An arginine on a strand of the target, a DUF4286 family protein, marked the charged part of the binding site, beside a largely nonpolar patch built from loops and a helix. The binder was a helical minibinder of 91 residues. All structures and outcomes described here were computed, not measured, and are plausible but untested predictions.

Target sequence: MIHMVMVDIAPEQEAAFNEWYENVHIPEILACPGWRAATRRLVDEGGPKYAALYEIDGPEVYDTPEFNAIKGFGPFTAFVTNFRRIRLKPIPGRPGDWVVAS

Starting binder: SNQEVLLGEALKIAAKVFLLMEVVDDKITVLEAKGKDVAKAEELREAFQATYDEFNKAVAEGGELKEKIRLLKKAYKQDKEAEKVAKEIAK

Binder helix 1 supplied most of the starting interface. Its L11, A14, A15 and L19 lay along the target helix spanning T77 to F79, and its F18 sat in the nonpolar patch. Further along, binder E22 and D26 paired with that arginine, target R85. From helix 2, binder N56 and V59 reached target N82 and T81. This design was the first lead.

## Mutant 1: F18Y and D26I

F18Y with D26I was predicted to bind far worse than the start. Binder F18 had nestled among target G72, F73, T77, V80 and F83, while D26 had formed salt bridges with target K71 and R85. The mutant could not be placed reliably. Burying a hydroxyl, removing a charge, or both could have been responsible.

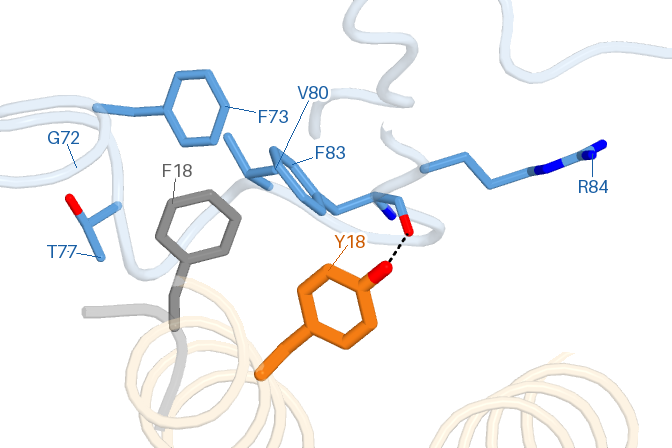
F18Y near target G72, F73, T77, V80 and F83, with the old side chain gray, the new one orange and target residues blue. These views use one predicted model apiece and draw its polar contacts as dashes; a bond that most other predictions lack is treated as absent in the text.

## Mutant 2: A39E

A39E was predicted to be harmful. Neither side chain at this helix 2 position made steady contact with the target, yet binder A14 lost its contact with target A78, and binder V30 with target D63. This suggested an indirect effect on how helix 1 sat.

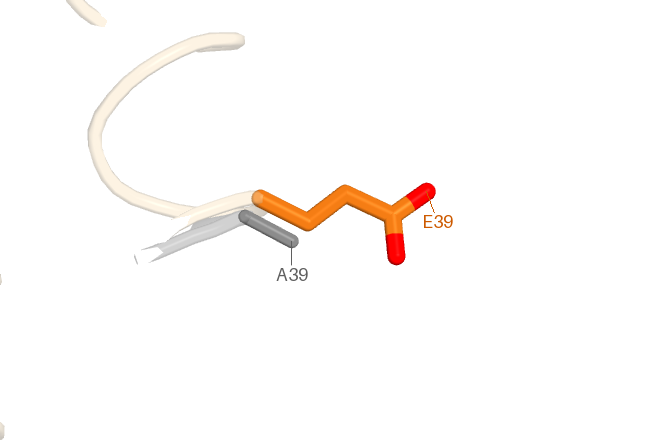
A39E, with no target residue close enough to draw.

## Mutant 3: E22D and D26K

With E22D and D26K, predicted affinity decreased sharply. The shorter D22 kept the salt bridge to target R85 but lost the hydrogen bond to the backbone of target G72. K26 lay against target Y62 and F67, without the former bridges to K71 and R85. Binder D25 now paired with R85, but apparently could not offset the shorter reach, the reversed charge, or both.

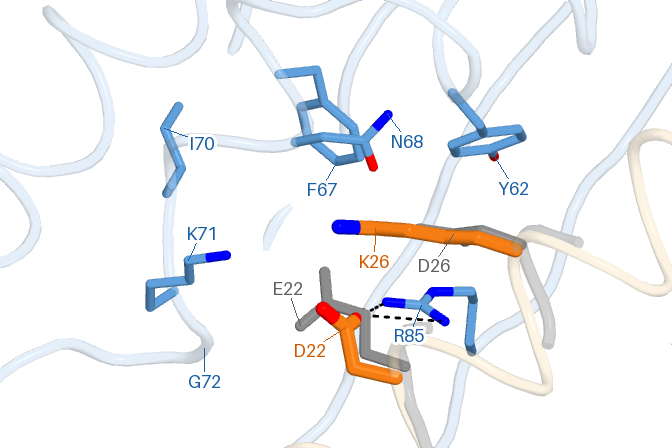
E22D and D26K beside target Y62, F67, K71, G72 and R85.

## Mutant 4: A15L

A15L was predicted to weaken binding greatly. The alanine methyl had fitted against target T77 and A78, and with leucine no dependable arrangement emerged. The helices probably approached too closely here to admit a bulky, branched side chain.

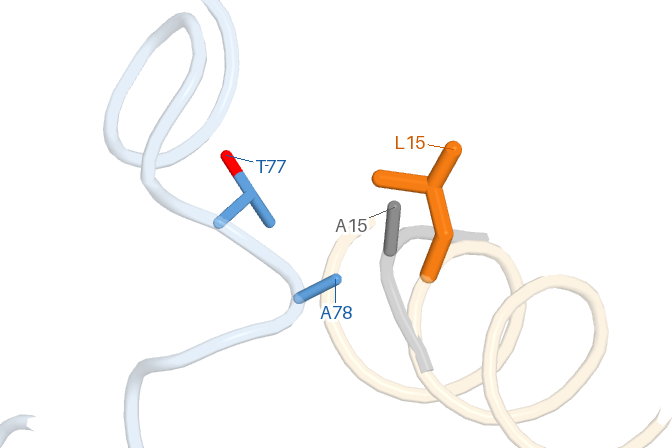
A15L facing target T77 and A78.

## Mutant 5: L19S and D26E

The pair L19S and D26E was predicted to be very harmful. Binder L19 had covered target T77, and D26 had bridged target K71 and R85; the mutant's placement was uncertain. Serine offers less nonpolar surface, and glutamate holds the same charge further out, so either could have spoiled the fit.

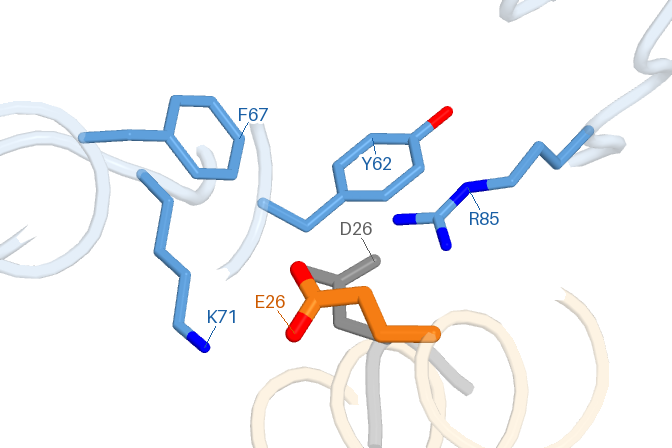
D26E among target Y62, F67, K71 and R85.

## Mutant 6: F55L and A60G

F55L and A60G, both in helix 2, were predicted to strengthen binding. F55 had only grazed target T81, and neither new residue contacted the target steadily. However, binder Y52 gained contacts with target N82 and F83, while binder V59 left T81, suggesting that helix 2 had resettled. Both mutations were carried forward in the current lead.

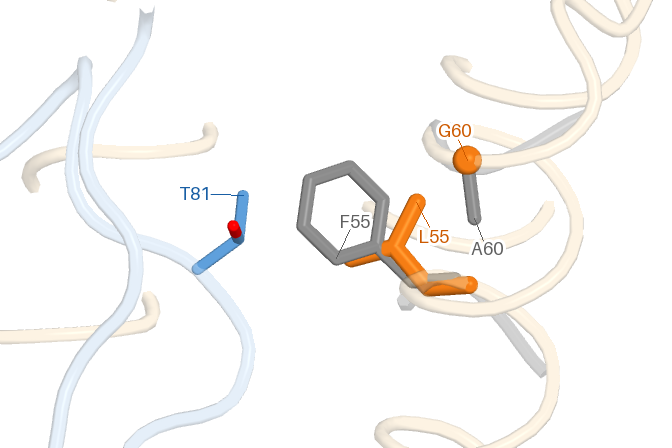
F55L and A60G, with target T81.

## Mutant 7: A15L

On the new lead, A15L was predicted to bind far worse. Alanine had rested on target A78, and leucine again left the complex poorly defined. The helix 2 changes had apparently made no extra room here.

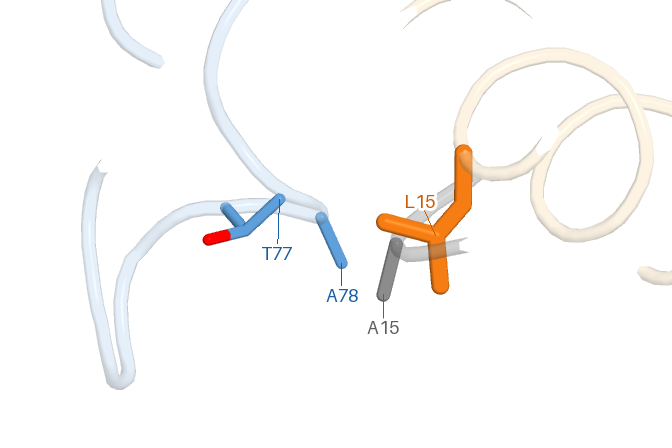
A15L beside target T77 and A78.

## Mutant 8: A10Y

Predicted affinity increased with A10Y. Alanine at this helix 1 position had made no steady target contact, and tyrosine just brushed target A78. Binder V59 regained target T81, while binder Y52 lost its packing and backbone hydrogen bond with target N82. These mixed changes did not clearly explain the gain. Y10 joined the current lead.

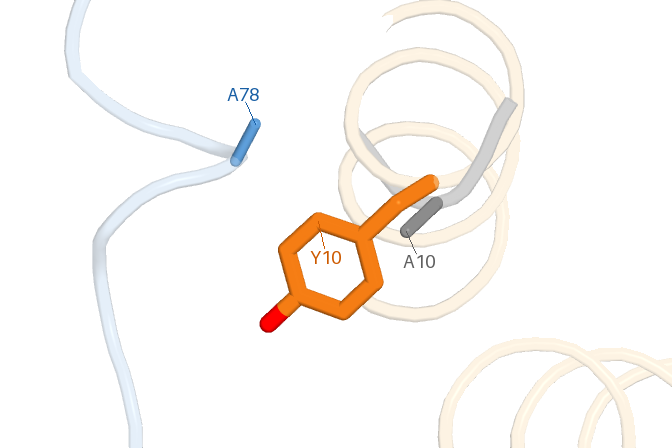
A10Y near target A78.

## Mutant 9: L11P and A15L

Together, L11P and A15L were predicted to weaken binding severely. L11 had pressed against target A78 and F79, whereas proline scarcely reached A78, and position 15 shifted from A78 to T77. Proline tends to distort helices, but A15L alone had already fared badly, so the proline's share was unclear.

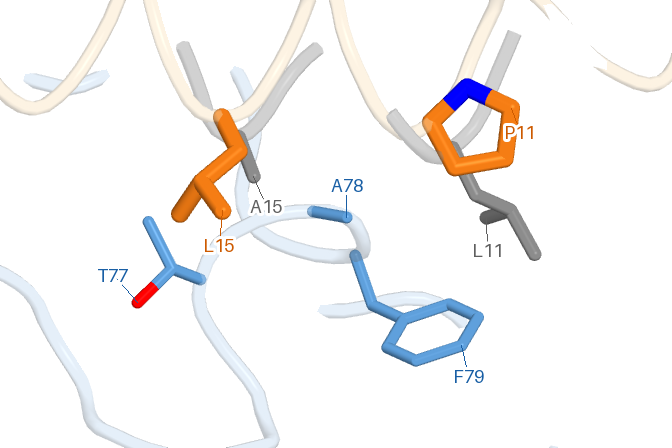
L11P and A15L along target T77, A78 and F79.

## Mutant 10: E22Y and Y52N

The mutant carrying E22Y and Y52N was predicted to bind much worse. Y22 contacted target F67 and F83 and hydrogen-bonded to R85, but gave up glutamate's salt bridge and its bond to the G72 backbone. N52 lost both the packing and the backbone hydrogen bond that Y52 had made with target F83. The new aromatic contacts seemed a poor exchange for these losses.

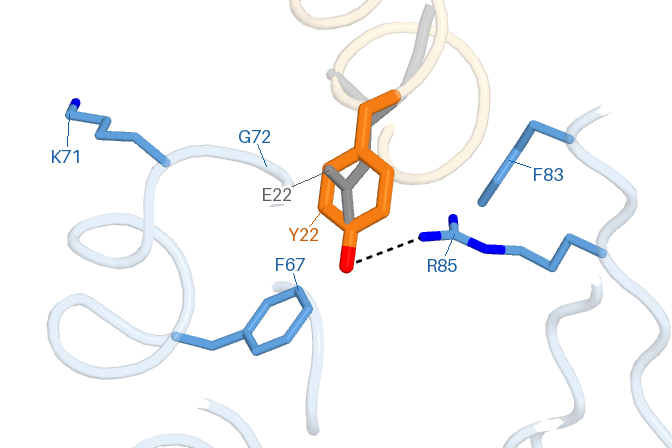
E22Y among target F67, K71, G72, F83 and R85.

## Mutant 11: L55F

The reversion L55F was predicted to be harmless, leaving binding about the same. Phenylalanine reached target T81, which leucine had not, with no evident benefit. This hinted that A60G had mattered more in mutant 6, although the background now differed. The lead kept L55.

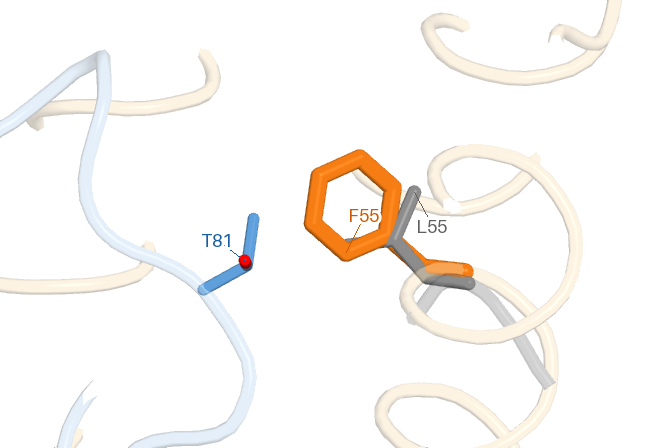
L55F next to target T81.

## Mutant 12: R45F and D79L

R45F in helix 2 and D79L in helix 3 were predicted to be helpful. Neither position contacted the target steadily before or after, but binder D25 gained a salt bridge with target R85. Replacing charges with nonpolar groups may have improved the binder's own packing, though neither mutation was tested alone. Both entered the current lead.

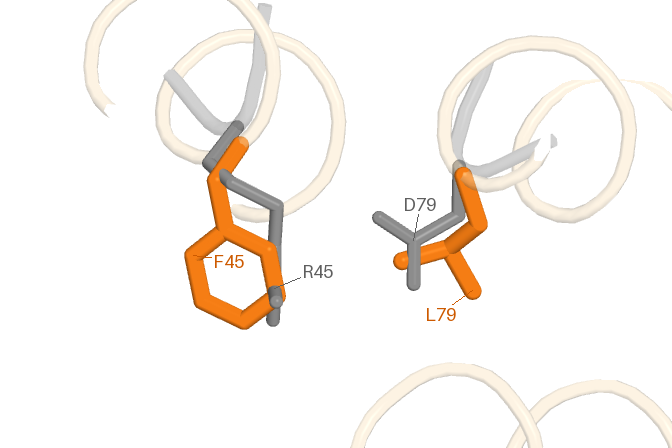
R45F and D79L, with no target residue near enough to show.

## Mutant 13: A50K

A50K left predicted affinity essentially unchanged. Neither alanine nor lysine at this helix 2 position engaged the target, and the mutation was not retained.

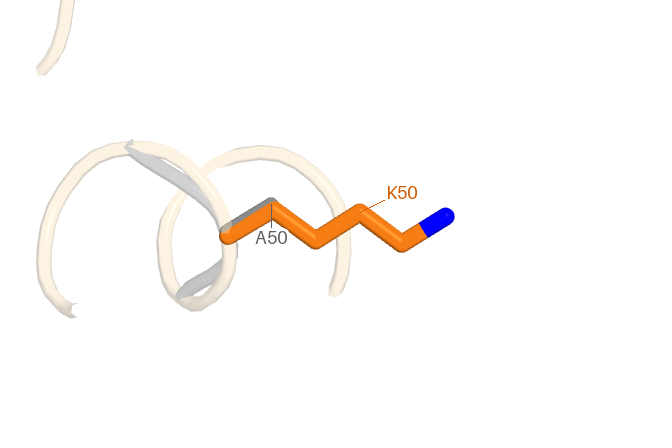
A50K, with no target residue within drawing range.

## Mutant 14: Y10V and L11F

Y10V combined with L11F was predicted to be strongly harmful. V10 lost the light touch on target A78, while F11 still met A78 and F79. Binder A14 and V59 came away from target A78 and T81, respectively. The larger ring may have propped the interface open, but losing Y10 could also have contributed.

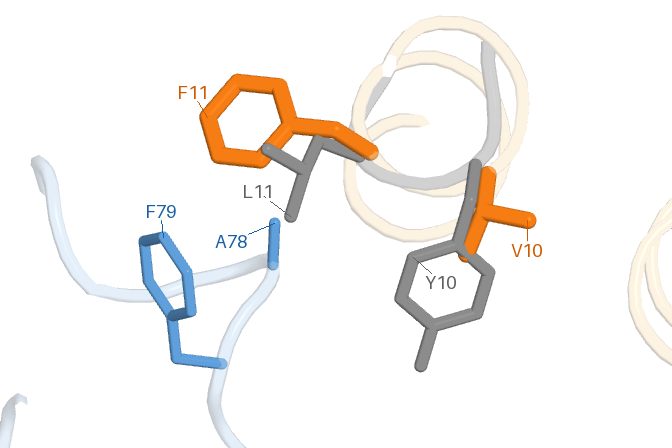
Y10V and L11F beside target A78 and F79.

## Mutant 15: A15E and V30I

A15E and V30I were predicted to be neutral as a pair. E15 kept alanine's contact with target T77, and I30 added target Y62 to valine's contact with D63. Glutamate, unlike leucine, may have bent toward solvent, or opposing effects may have cancelled. The lead was unchanged.

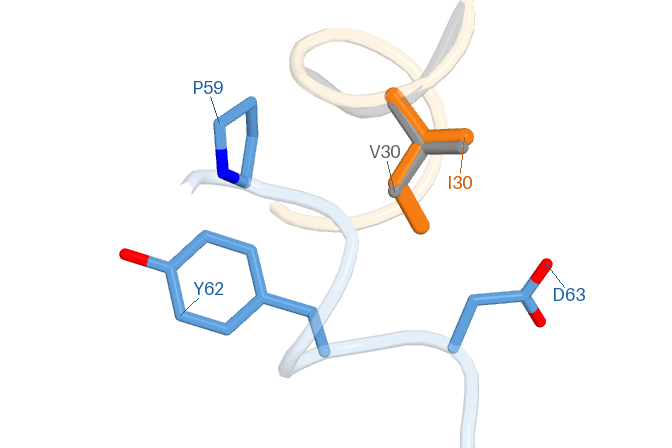
V30I near target P59, Y62 and D63.

## Mutant 16: Y52F

Predicted affinity decreased steeply with Y52F. The ring still lay against target F83, but the hydrogen bond to that residue's backbone was gone. Because only a hydroxyl had been removed, this bond was the likeliest explanation: ring packing alone seemed insufficient.

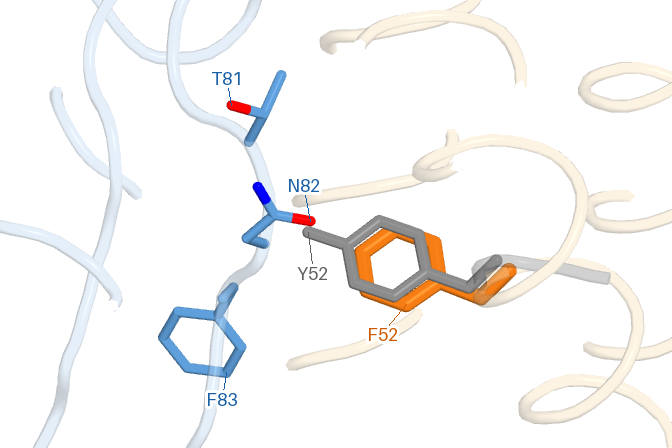
Y52F beside target T81, N82 and F83.

## Mutant 17: F18S and D26Q

F18S plus D26Q was predicted to bind far worse. Serine largely vacated the nonpolar patch, only skimming target T77 and V80. Neutral Q26 touched target Y62 and F67 but lacked the salt bridges to K71 and R85, and binder E22 lost its bond to target G72. Packing and charge pairing were removed together, so their costs could not be separated.

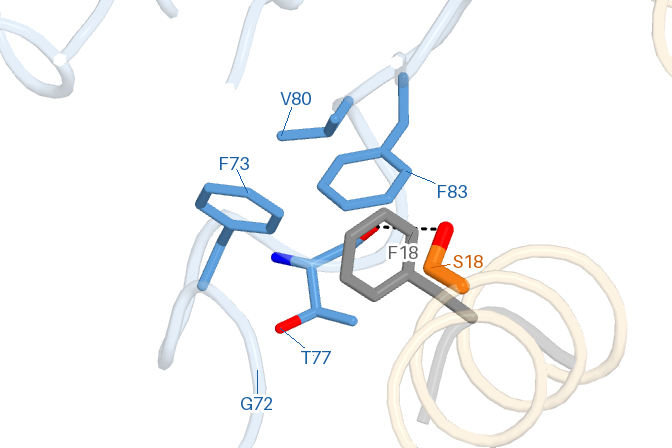
F18S among target G72, F73, T77, V80 and F83.

## Mutant 18: A15E and L71Q

A15E with L71Q was predicted to weaken binding. Position 15 still touched target T77, and binder position 71, in helix 3, stayed off the interface, but binder V59 lost target T81. Glutamine may have loosened the binder's fold, or E15 may have carried a cost that V30I had masked.

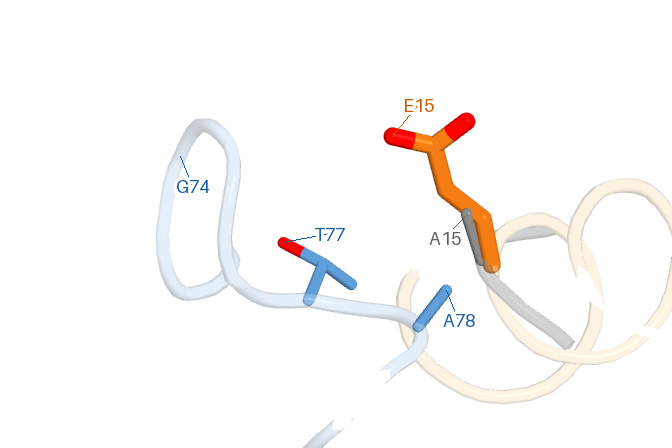
A15E near target G74, T77 and A78.

## Mutant 19: D53Y

D53Y was predicted to bind about as well as the current lead. Neither residue at this helix 2 position formed a lasting target contact, and the mutation was not kept.

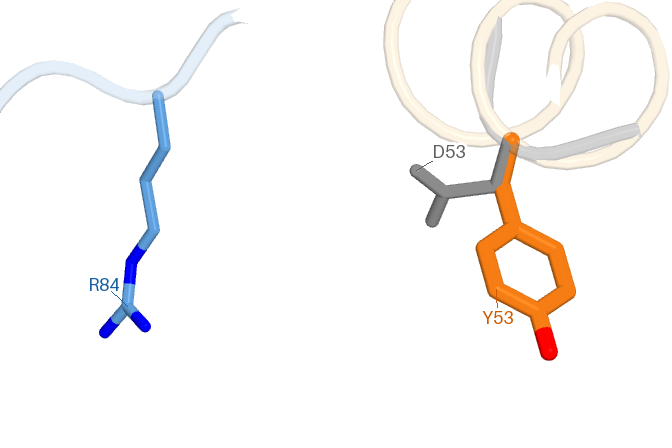
D53Y, with target R84.

## The overall best design

Mutant 12 was the best design, carrying A10Y, R45F, F55L, A60G and D79L. It was predicted to bind far better than the start, although these mutations lay at the edge of the interface or outside it.

Final binder: SNQEVLLGEYLKIAAKVFLLMEVVDDKITVLEAKGKDVAKAEELFEAFQATYDELNKAVGEGGELKEKIRLLKKAYKQLKEAEKVAKEIAK

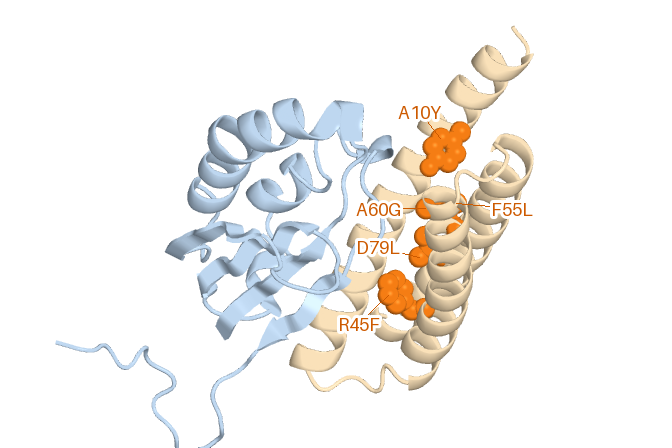
The final complex, with the target pale blue, the binder pale orange and side chains that differ from the start as orange spheres.

On binder helix 1, the predictions favored a nonpolar stretch followed by an acidic one. In the first, L11 met target A78 and F79, small A14 and A15 sat against the target helix, and F18 filled the patch around target F73 and F83. In the second, E22, D25 and D26 paired with target R85, with E22 also reaching the G72 backbone and D26 reaching K71. On helix 2, they favored tyrosine at 52, bonded to the backbone of target F83, with N56 and V59 alongside.

The predictions most clearly disfavored leucine at binder position 15 and loss of the Y52 hydroxyl, and less strongly glutamate at 39. They also argued against replacing binder L11, F18, E22 or D26, although each was changed only alongside another mutation.